Nanobody replacements against a Fundidesulfovibrio DUF465 protein

The target was a DUF465 domain-containing protein from Fundidesulfovibrio, or possibly a single domain of it. The binding site was almost entirely helical and mixed hydrophobic side chains with charged and polar ones.

Target sequence: MFSWIVKRFKNLVSLRRQARDTAPAAFLDLSREMRELAEIAARVWPEEPAFQERVRGIREEMDQLDQLTAKPEFRMLPLKKRLELRESLIHSKTQLMDTVSTAPSPTSRPQ

The binder was a nanobody (VHH) of 112 residues, with this starting sequence: EVQLVESGGGLVQAGGSLRLSCVASGIKIGSFRMAWYRQPPGNERDWVATIFVDFTNYADSVKGRFTVSRDNAKNTLYLQMNSLEPEDTATYYCWDRFNNIWGQGTLVTVSS

Computed backbone of the complex, before any changes:
């Protein structure tokens, strides 16, 4: 009985955390972070066409995401789908951070 | 290596159905925009369908006949094609807009 109560409490805390993490404000925060990283990346590789195209794609997708979070259709998405979207953003942010962090020094590239 | 690989193409009679798959490797596809395009023989690549999260949009020529879907757990994009017509004959490509990656294509031939 006592362990059941503790498990139920941990489940409720987890559900509240998931709801907060998939609210529109949480996605707008992640979108802002992605845009900031894309801007940094654009300055690091200003003359790499394939990478500049990827940066443009990131900006376009963040625009689409921001528009989605403002629509009634967003509130109709199941929690599972909103969590999947969150995981996509976090994964993409990690990949972009890794790319920026492993970039050659700006002094080692032609400018 | 990062790549998208389409499969499921082939020869089918008019009025038939095919299901195309686009499997990603080296990246995890997400909930962001992915699309199907097709290139008829001797023509330019035409937009077919787009998915963003679970929201879909279709070219008028395929609306009601084609369905795009995605299974993030399987890292796969699908195109269900029903009521196929000879004009649907093309090489079909998947595109991941976020990563700007194209697949190699799968040929669909619809005979009359």
């Amino acid at each position: 009985m006592f362990s059941w109560i503790v498990k139920r409490f941990k489940n409720l805390v987890s559900l509240r955390r998931q709801a907060r993490d998939t609210a529109p404000a949480a996605f707008l925060d992640l979108s802002r972070e992605m845009r900031e990283l894309a801007e940094i990346a654009a300055r690091v590789w200003p003359e790499e066409p394939a990478f500049q195209e990827r940066v443009r794609g990131i900006r376009e997708e963040m625009d689409q995401l921001d528009q989605l979070t403002a629509k009634p259709e967003f509130r109709m998405l199941p929690l599972k789908k909103r969590l999947e979207l969150r995981e996509s953003l976090i994964h993409s942010k990690t990949q972009l951070m890794d790319t920026v962090s492993t970039a050659p020094s700006p002094t080692s590239r032609p400018q | 290596e990062v790549q998208l690989v389409e499969s499921g193409g082939g020869l089918v009679q008019a009025g038939g159905s095919l299901r195309l798959s686009c499997v990603a490797s080296g990246i995890k596809i997400g909930s962001f925009r992915m699309a199907w395009y097709r290139q008829p023989p001797g023509n330019e690549r035409d937009w077919v369908a787009t998915i963003f999260v679970d929201f879909t949009n279709y070219a008028d020529s395929v609306k009601g006949r084609f369905t795009v879907s995605r299974d993030n757990a399987k890292n796969t994009l699908y195109l269900q094609m029903n009521s196929l017509e000879p004009e649907d004959t093309a090489t079909y490509y998947c595109w991941d807009r976020f990563n700007n990656i194209w697949g190699q294509g799968t040929l669909v031939t619809v005979s009359s």

Both chains are numbered sequentially, without an antibody numbering scheme. All structures and binding changes here were computed by modelling each variant, and none was measured. Each variant was built on and compared with the best design so far, called the incumbent.

1. S31R. The binder's S31, in CDR1, lay against target L85 and made a backbone hydrogen bond to S88. This variant was predicted to lose a great deal of affinity. The model could not place it reliably, so there were no new contacts to read. A long, charged side chain was plausibly a poor fit for a close approach to a leucine.

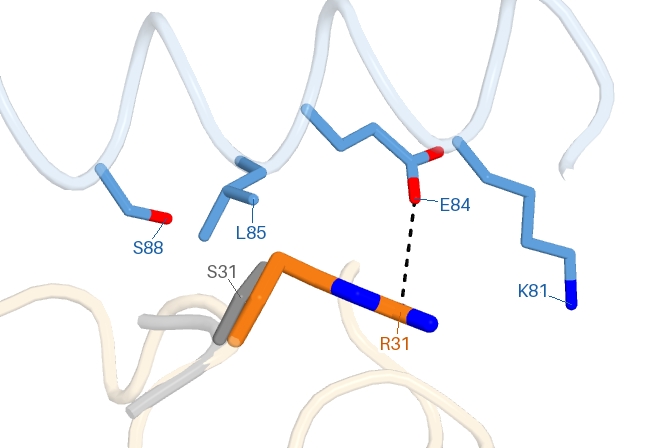
S31R is shown with target K81, E84, L85 and S88, with the old side chain in gray, the new one in orange and target residues in blue. These views use one predicted model apiece and draw its polar contacts as dashes; the discussion ignores those that don't recur across predictions.

2. G30Y. Next door in CDR1, G30 only grazed target S88. With tyrosine there, the binder was expected to bind far more loosely, and no dependable complex emerged. Glycine takes almost no room and allows backbone angles that other residues resist, so the loop may have needed either property.

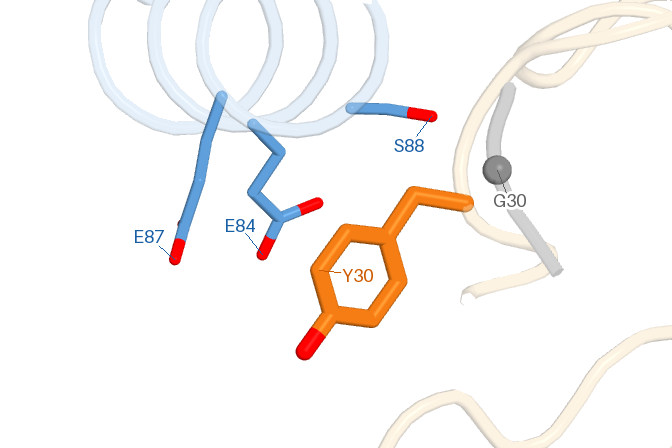
G30Y is shown with target E84, E87 and S88.

3. F55G. In CDR2, the ring of F55 rested on target L68, E73 and L77. The predicted affinity of the glycine variant trailed the incumbent's by a wide margin. Its position on the target was uncertain, but the replacement presumably removed a hydrophobic cover from the leucines and made the loop floppier as well.

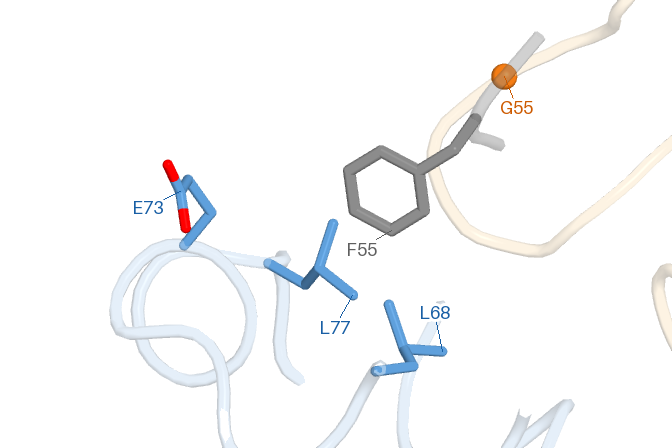
F55G is shown with target L68, E73 and L77.

4. F52D. Another CDR2 aromatic, F52, sat against target Q64, L65 and L68. The variant was predicted to lose affinity. D52 ended up near the like charge of target E61. The binder's V53 and D54 picked up L68, but V53 lost L77 and D54 lost its salt bridge to K81. Trading hydrophobic contact for charge repulsion was the likely cost.

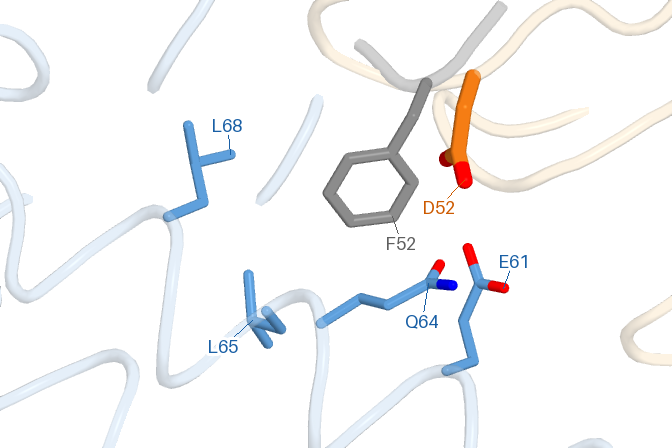
F52D is shown with target E61, Q64, L65 and L68.

5. G30R. Arginine replaced the CDR1 glycine that brushed target S88. In the model, the binder then bound more loosely. R30 did reach S88 and H91, but the binder's F32 lost target M62 and its N100 lost E53. Accommodating a side chain here apparently disturbed contacts elsewhere.

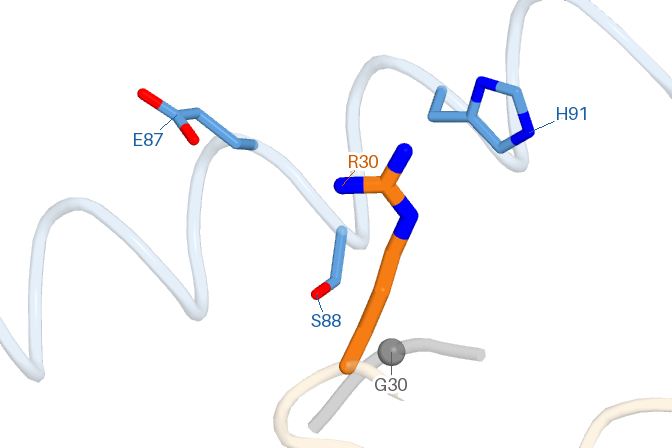
G30R is shown with target E87, S88 and H91.

6. R33Y. R33, in CDR1, formed salt bridges with target E60 and E61, and also leaned on E61 and hydrogen-bonded to it through the backbone. The affinity computed with tyrosine fell far below the incumbent's. No trustworthy arrangement was found. A neutral ring probably could not substitute for a flexible positive side chain facing these glutamates.

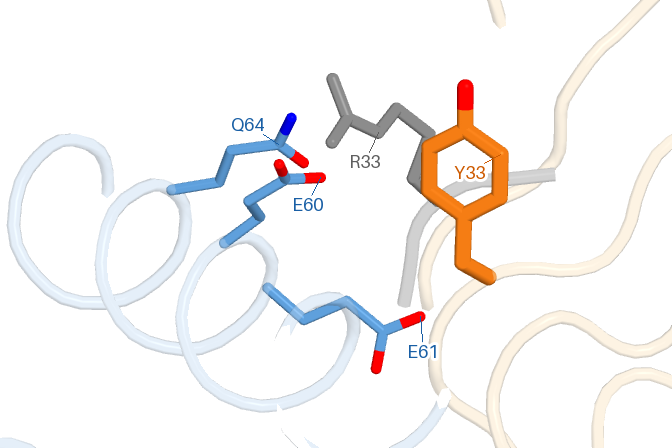
R33Y is shown with target E60, E61 and Q64.

7. R97K. In CDR3, R97 made salt bridges to target E53 and E60 while lying near the like-charged R56. The lysine variant was predicted to give up affinity, and the model could not settle on how it bound. Keeping the positive charge was evidently not enough, though there were no contacts to show why.

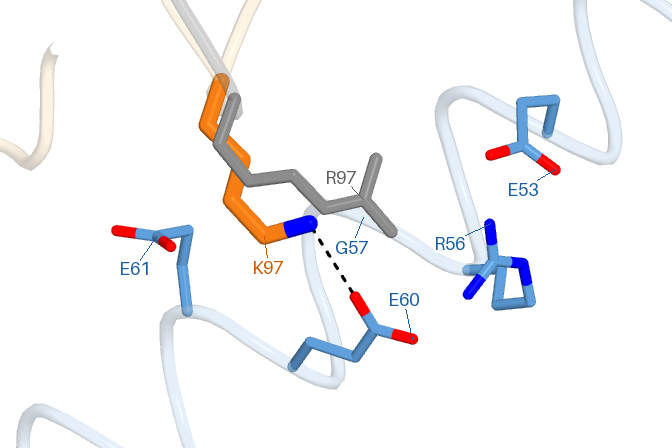
R97K is shown with target E53, R56, G57, E60 and E61.

8. R33H. Histidine took the place of the CDR1 arginine paired with target E60 and E61. Afterwards, binding was expected to be looser. H33 kept the backbone hydrogen bond to E61, made a further hydrogen bond to it and touched Q64, but formed no salt bridges. The binder's R97 and N100 also lost target E53. Histidine is shorter and mostly neutral, which likely made it only a partial stand-in.

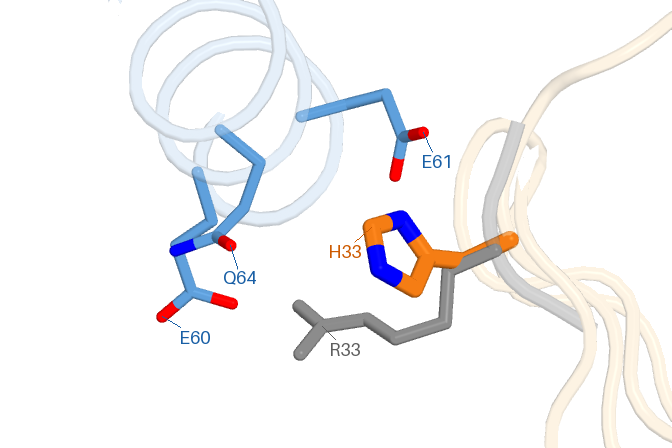
R33H is shown with target E60, E61 and Q64.

9. R97P. This replacement removed the CDR3 arginine that bridged to target E53 and E60 near R56. The predicted affinity roughly equalled the incumbent's, and the incumbent was retained. P97 lay against E61, the binder's F98 gained target M62, and its N99 hydrogen-bonded to R54, while R33's backbone bond to E61 and N100's contact with E53 disappeared. The new contacts, and perhaps a stiffer loop, may have offset the lost salt bridges.

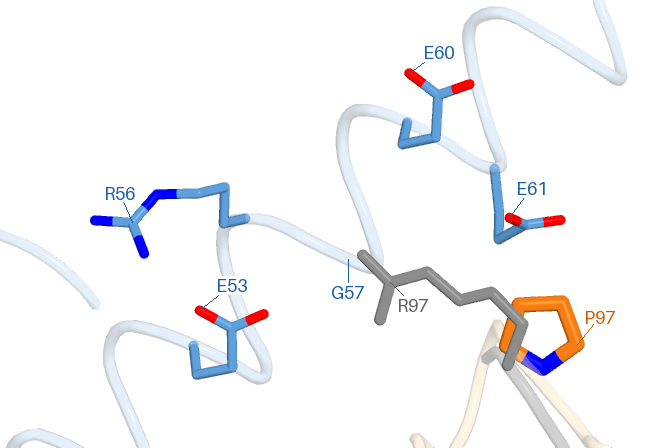
R97P is shown with target E53, R56, G57, E60 and E61.

10. G30V. Valine went in where CDR1's glycine skimmed target S88. The variant was predicted to lose much of its affinity and had no reliable binding mode. Valine is far smaller than tyrosine or arginine, which suggested that even modest bulk, or the loss of glycine's backbone freedom, was a problem.

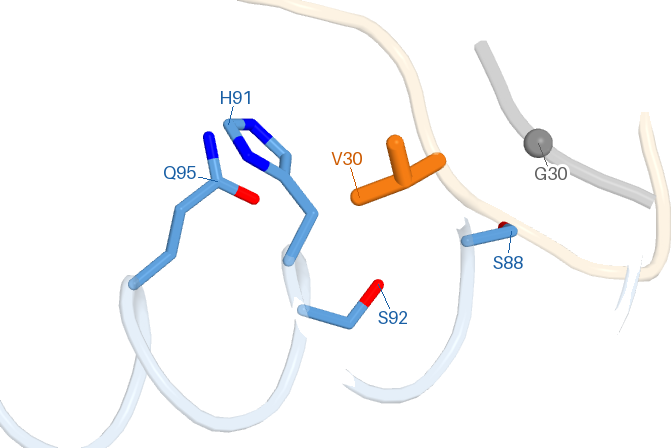
G30V is shown with target S88, H91, S92 and Q95.

11. N99Q. N99, in CDR3, made only marginal contact with target R54. With glutamine, the binder was expected to bind about as before, so the incumbent stayed. The longer amide hydrogen-bonded to R54 and Q95, while the binder's F52 lost target L65. Polar bonds at an interface edge compete with water and may have added little.

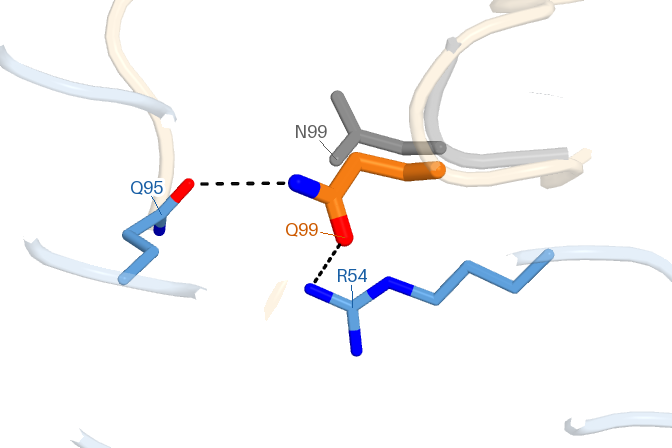
N99Q is shown with target R54 and Q95.

12. V53F. In CDR2, V53 nestled against target L77 and L85. The modelled affinity with phenylalanine trailed the incumbent's. F53 kept both leucines and added L68 and K81, but the binder's F55 lost E73 and L77, and its F32 lost S88. The larger ring seemed to win its contacts by displacing its neighbour F55.

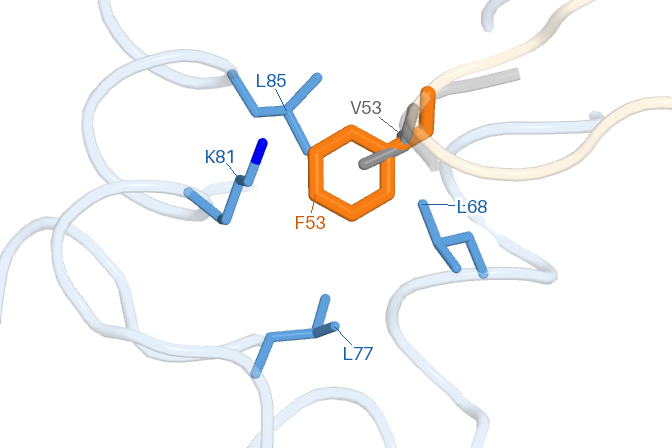
V53F is shown with target L68, L77, K81 and L85.

13. R33L. Leucine replaced the CDR1 arginine that engaged target E60 and E61. A large loss of affinity was predicted, with no credible placement of the binder. Leucine offered the glutamates neither charge nor side-chain hydrogen bonds. Together with tyrosine and histidine, it pointed to a preference for a positive charge with reach.

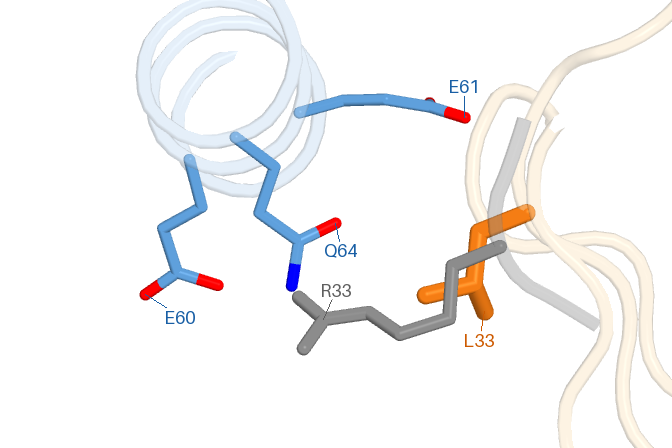
R33L is shown with target E60, E61 and Q64.

14. N99S. Serine replaced the CDR3 asparagine at the fringe of target R54. The binder was then predicted to bind tighter, and this variant became the incumbent. S99 itself still hardly touched R54. The changes were in CDR1, where K28 gained contact and a backbone hydrogen bond with target S88, S31 moved from L85 onto S88, and F32 left S88 and L89. The smaller residue may have let the binder reseat, but its own contacts did not explain the gain.

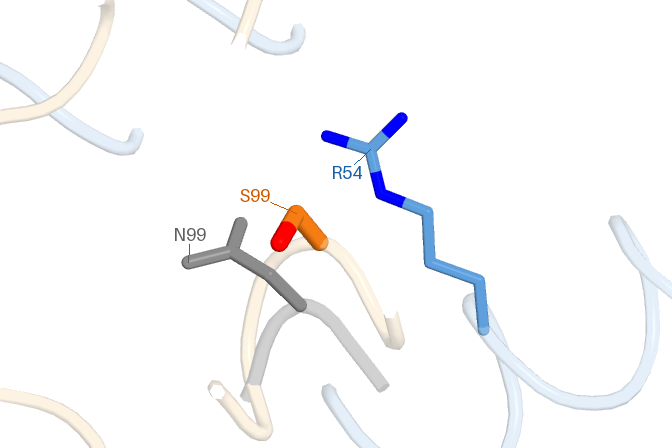
N99S is shown with target R54.

15. R97S. In the N99S incumbent, R97 bridged to target E53, lay against G57 and E61, and remained near R56. The serine variant was predicted to lose affinity. S97 hydrogen-bonded to E61, but the binder's K28 lost target S88 and H91, and S31 and F32 regained their starting contacts. The CDR1 shift that came with N99S was thus largely undone. Given the earlier tolerance of proline, loop shape may have mattered more here than charge.

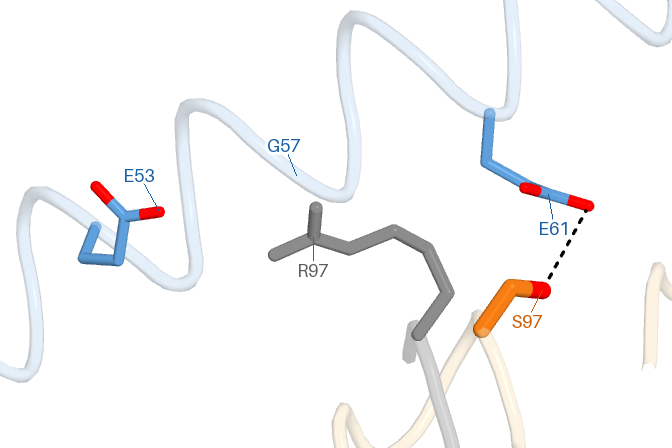
R97S is shown with target E53, G57 and E61.

16. G30L. In the incumbent, G30 of CDR1 lightly touched target L85 and S88. With leucine, binding was expected to be much looser, and the complex could not be modelled with confidence. Even with a target leucine nearby, a hydrophobic side chain seemed unable to repay the loss of glycine.

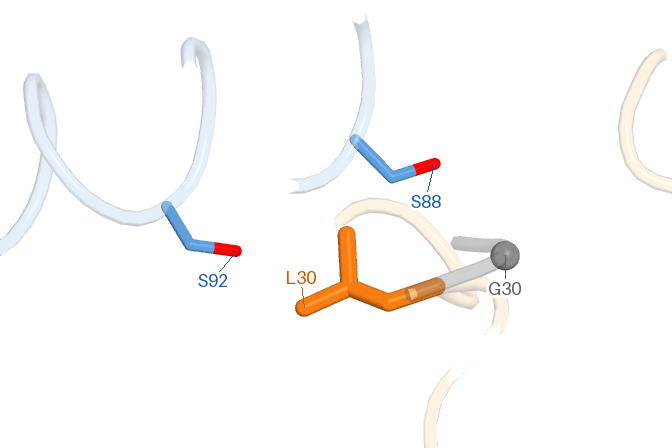
G30L is shown with target S88 and S92.

17. S31V. By now S31 lay against target S88 and L89, hydrogen-bonding to S88 through both backbone and side chain. The predicted affinity with valine far exceeded the incumbent's, and N99S/S31V was carried forward. V31 kept the backbone bond and both contacts and also reached L65, while the binder's R97 lost G57. A compact hydrophobic group between L65 and L89 was apparently worth more than serine's hydroxyl, at a position where the long, charged arginine had fared badly.

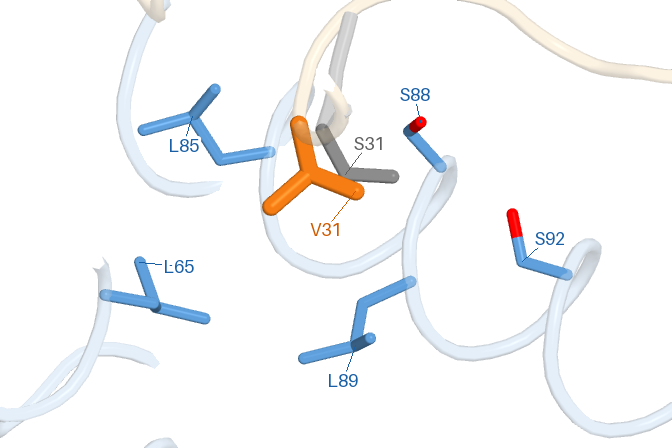
S31V is shown with target L65, L85, S88, L89 and S92.

18. F98V. In CDR3, F98 was surrounded by target R54, I58, S92, Q95 and L96, with a backbone hydrogen bond to R54. The variant was predicted to suffer a large drop in affinity. The model gave no secure placement. Valine, although hydrophobic, was probably too short to fill the space the ring had occupied.

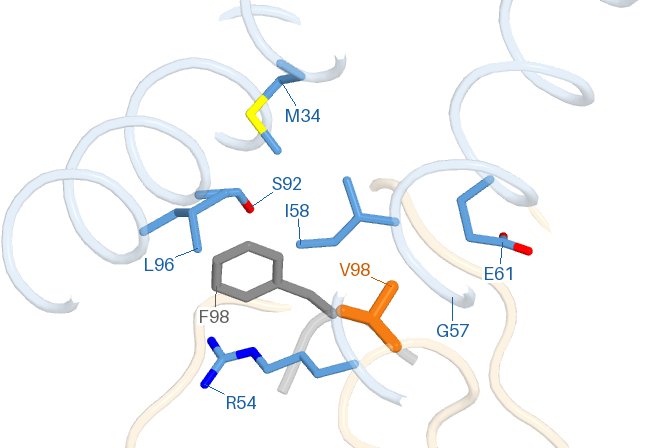
F98V is shown with target M34, R54, G57, I58, E61, S92 and L96.

19. G30R. This replacement was tried again on N99S/S31V, where G30 made a backbone hydrogen bond to target S88. The binder was expected to bind far more loosely. R30 lay against E84 instead, V31 lost L65 and its backbone bond to S88 as it moved onto L85, and F52 lost L68. The arginine appeared to pull V31 out of its seat, which may explain why it cost more than in variant 5.

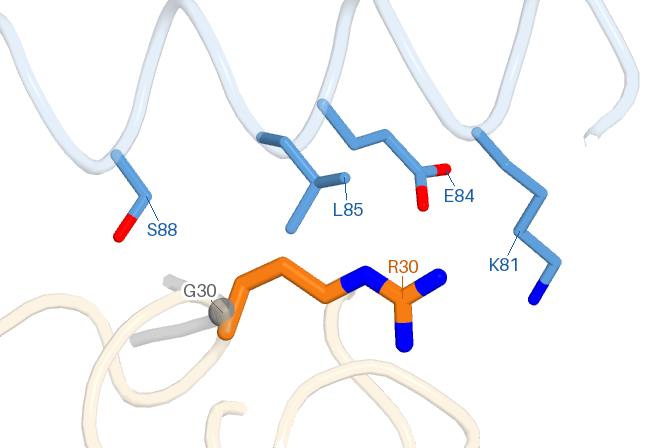
G30R is shown with target K81, E84, L85 and S88.

The best design overall was S31V/N99S, which had a confidently modelled interface and was predicted to bind far better than the starting nanobody.

Final sequence: EVQLVESGGGLVQAGGSLRLSCVASGIKIGVFRMAWYRQPPGNERDWVATIFVDFTNYADSVKGRFTVSRDNAKNTLYLQMNSLEPEDTATYYCWDRFSNIWGQGTLVTVSS

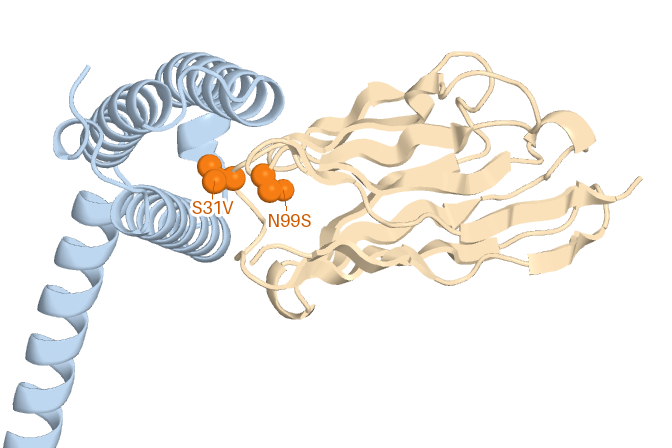
The whole final complex is shown with the target in pale blue, the binder in pale orange and the side chains that differ from the start as orange spheres.

The predictions favored hydrophobic side chains of the right size against this target's helices. At binder position 31, that meant a compact valine against target L65 and L89. In CDR2 they favored F52 and F55 over target L68, with V53 kept small between them and D54 paired with K81. In CDR3 they favored the full ring of F98 among target I58, S92 and L96. F32 also lay at the heart of the final interface, against target M34, I58 and M62, although it was never varied.

At the acidic patch around target E60 and E61, the predictions favored arginine at binder position 33. Position 97 was less clear-cut, since proline matched arginine while lysine and serine fell short. Serine was preferred at 99, seemingly for an indirect reason. Glycine beat every alternative tried at 30, where CDR1 ran close to target S88 and the backbone hydrogen bonds formed.

The things to avoid, by these predictions, were a side chain at 30, a long charged one at 31, a neutral one at 33, an acid at 52, extra bulk at 53 and a smaller residue at 55 or 98. New contacts at the replaced position were a poor guide unless the rest of the interface held too.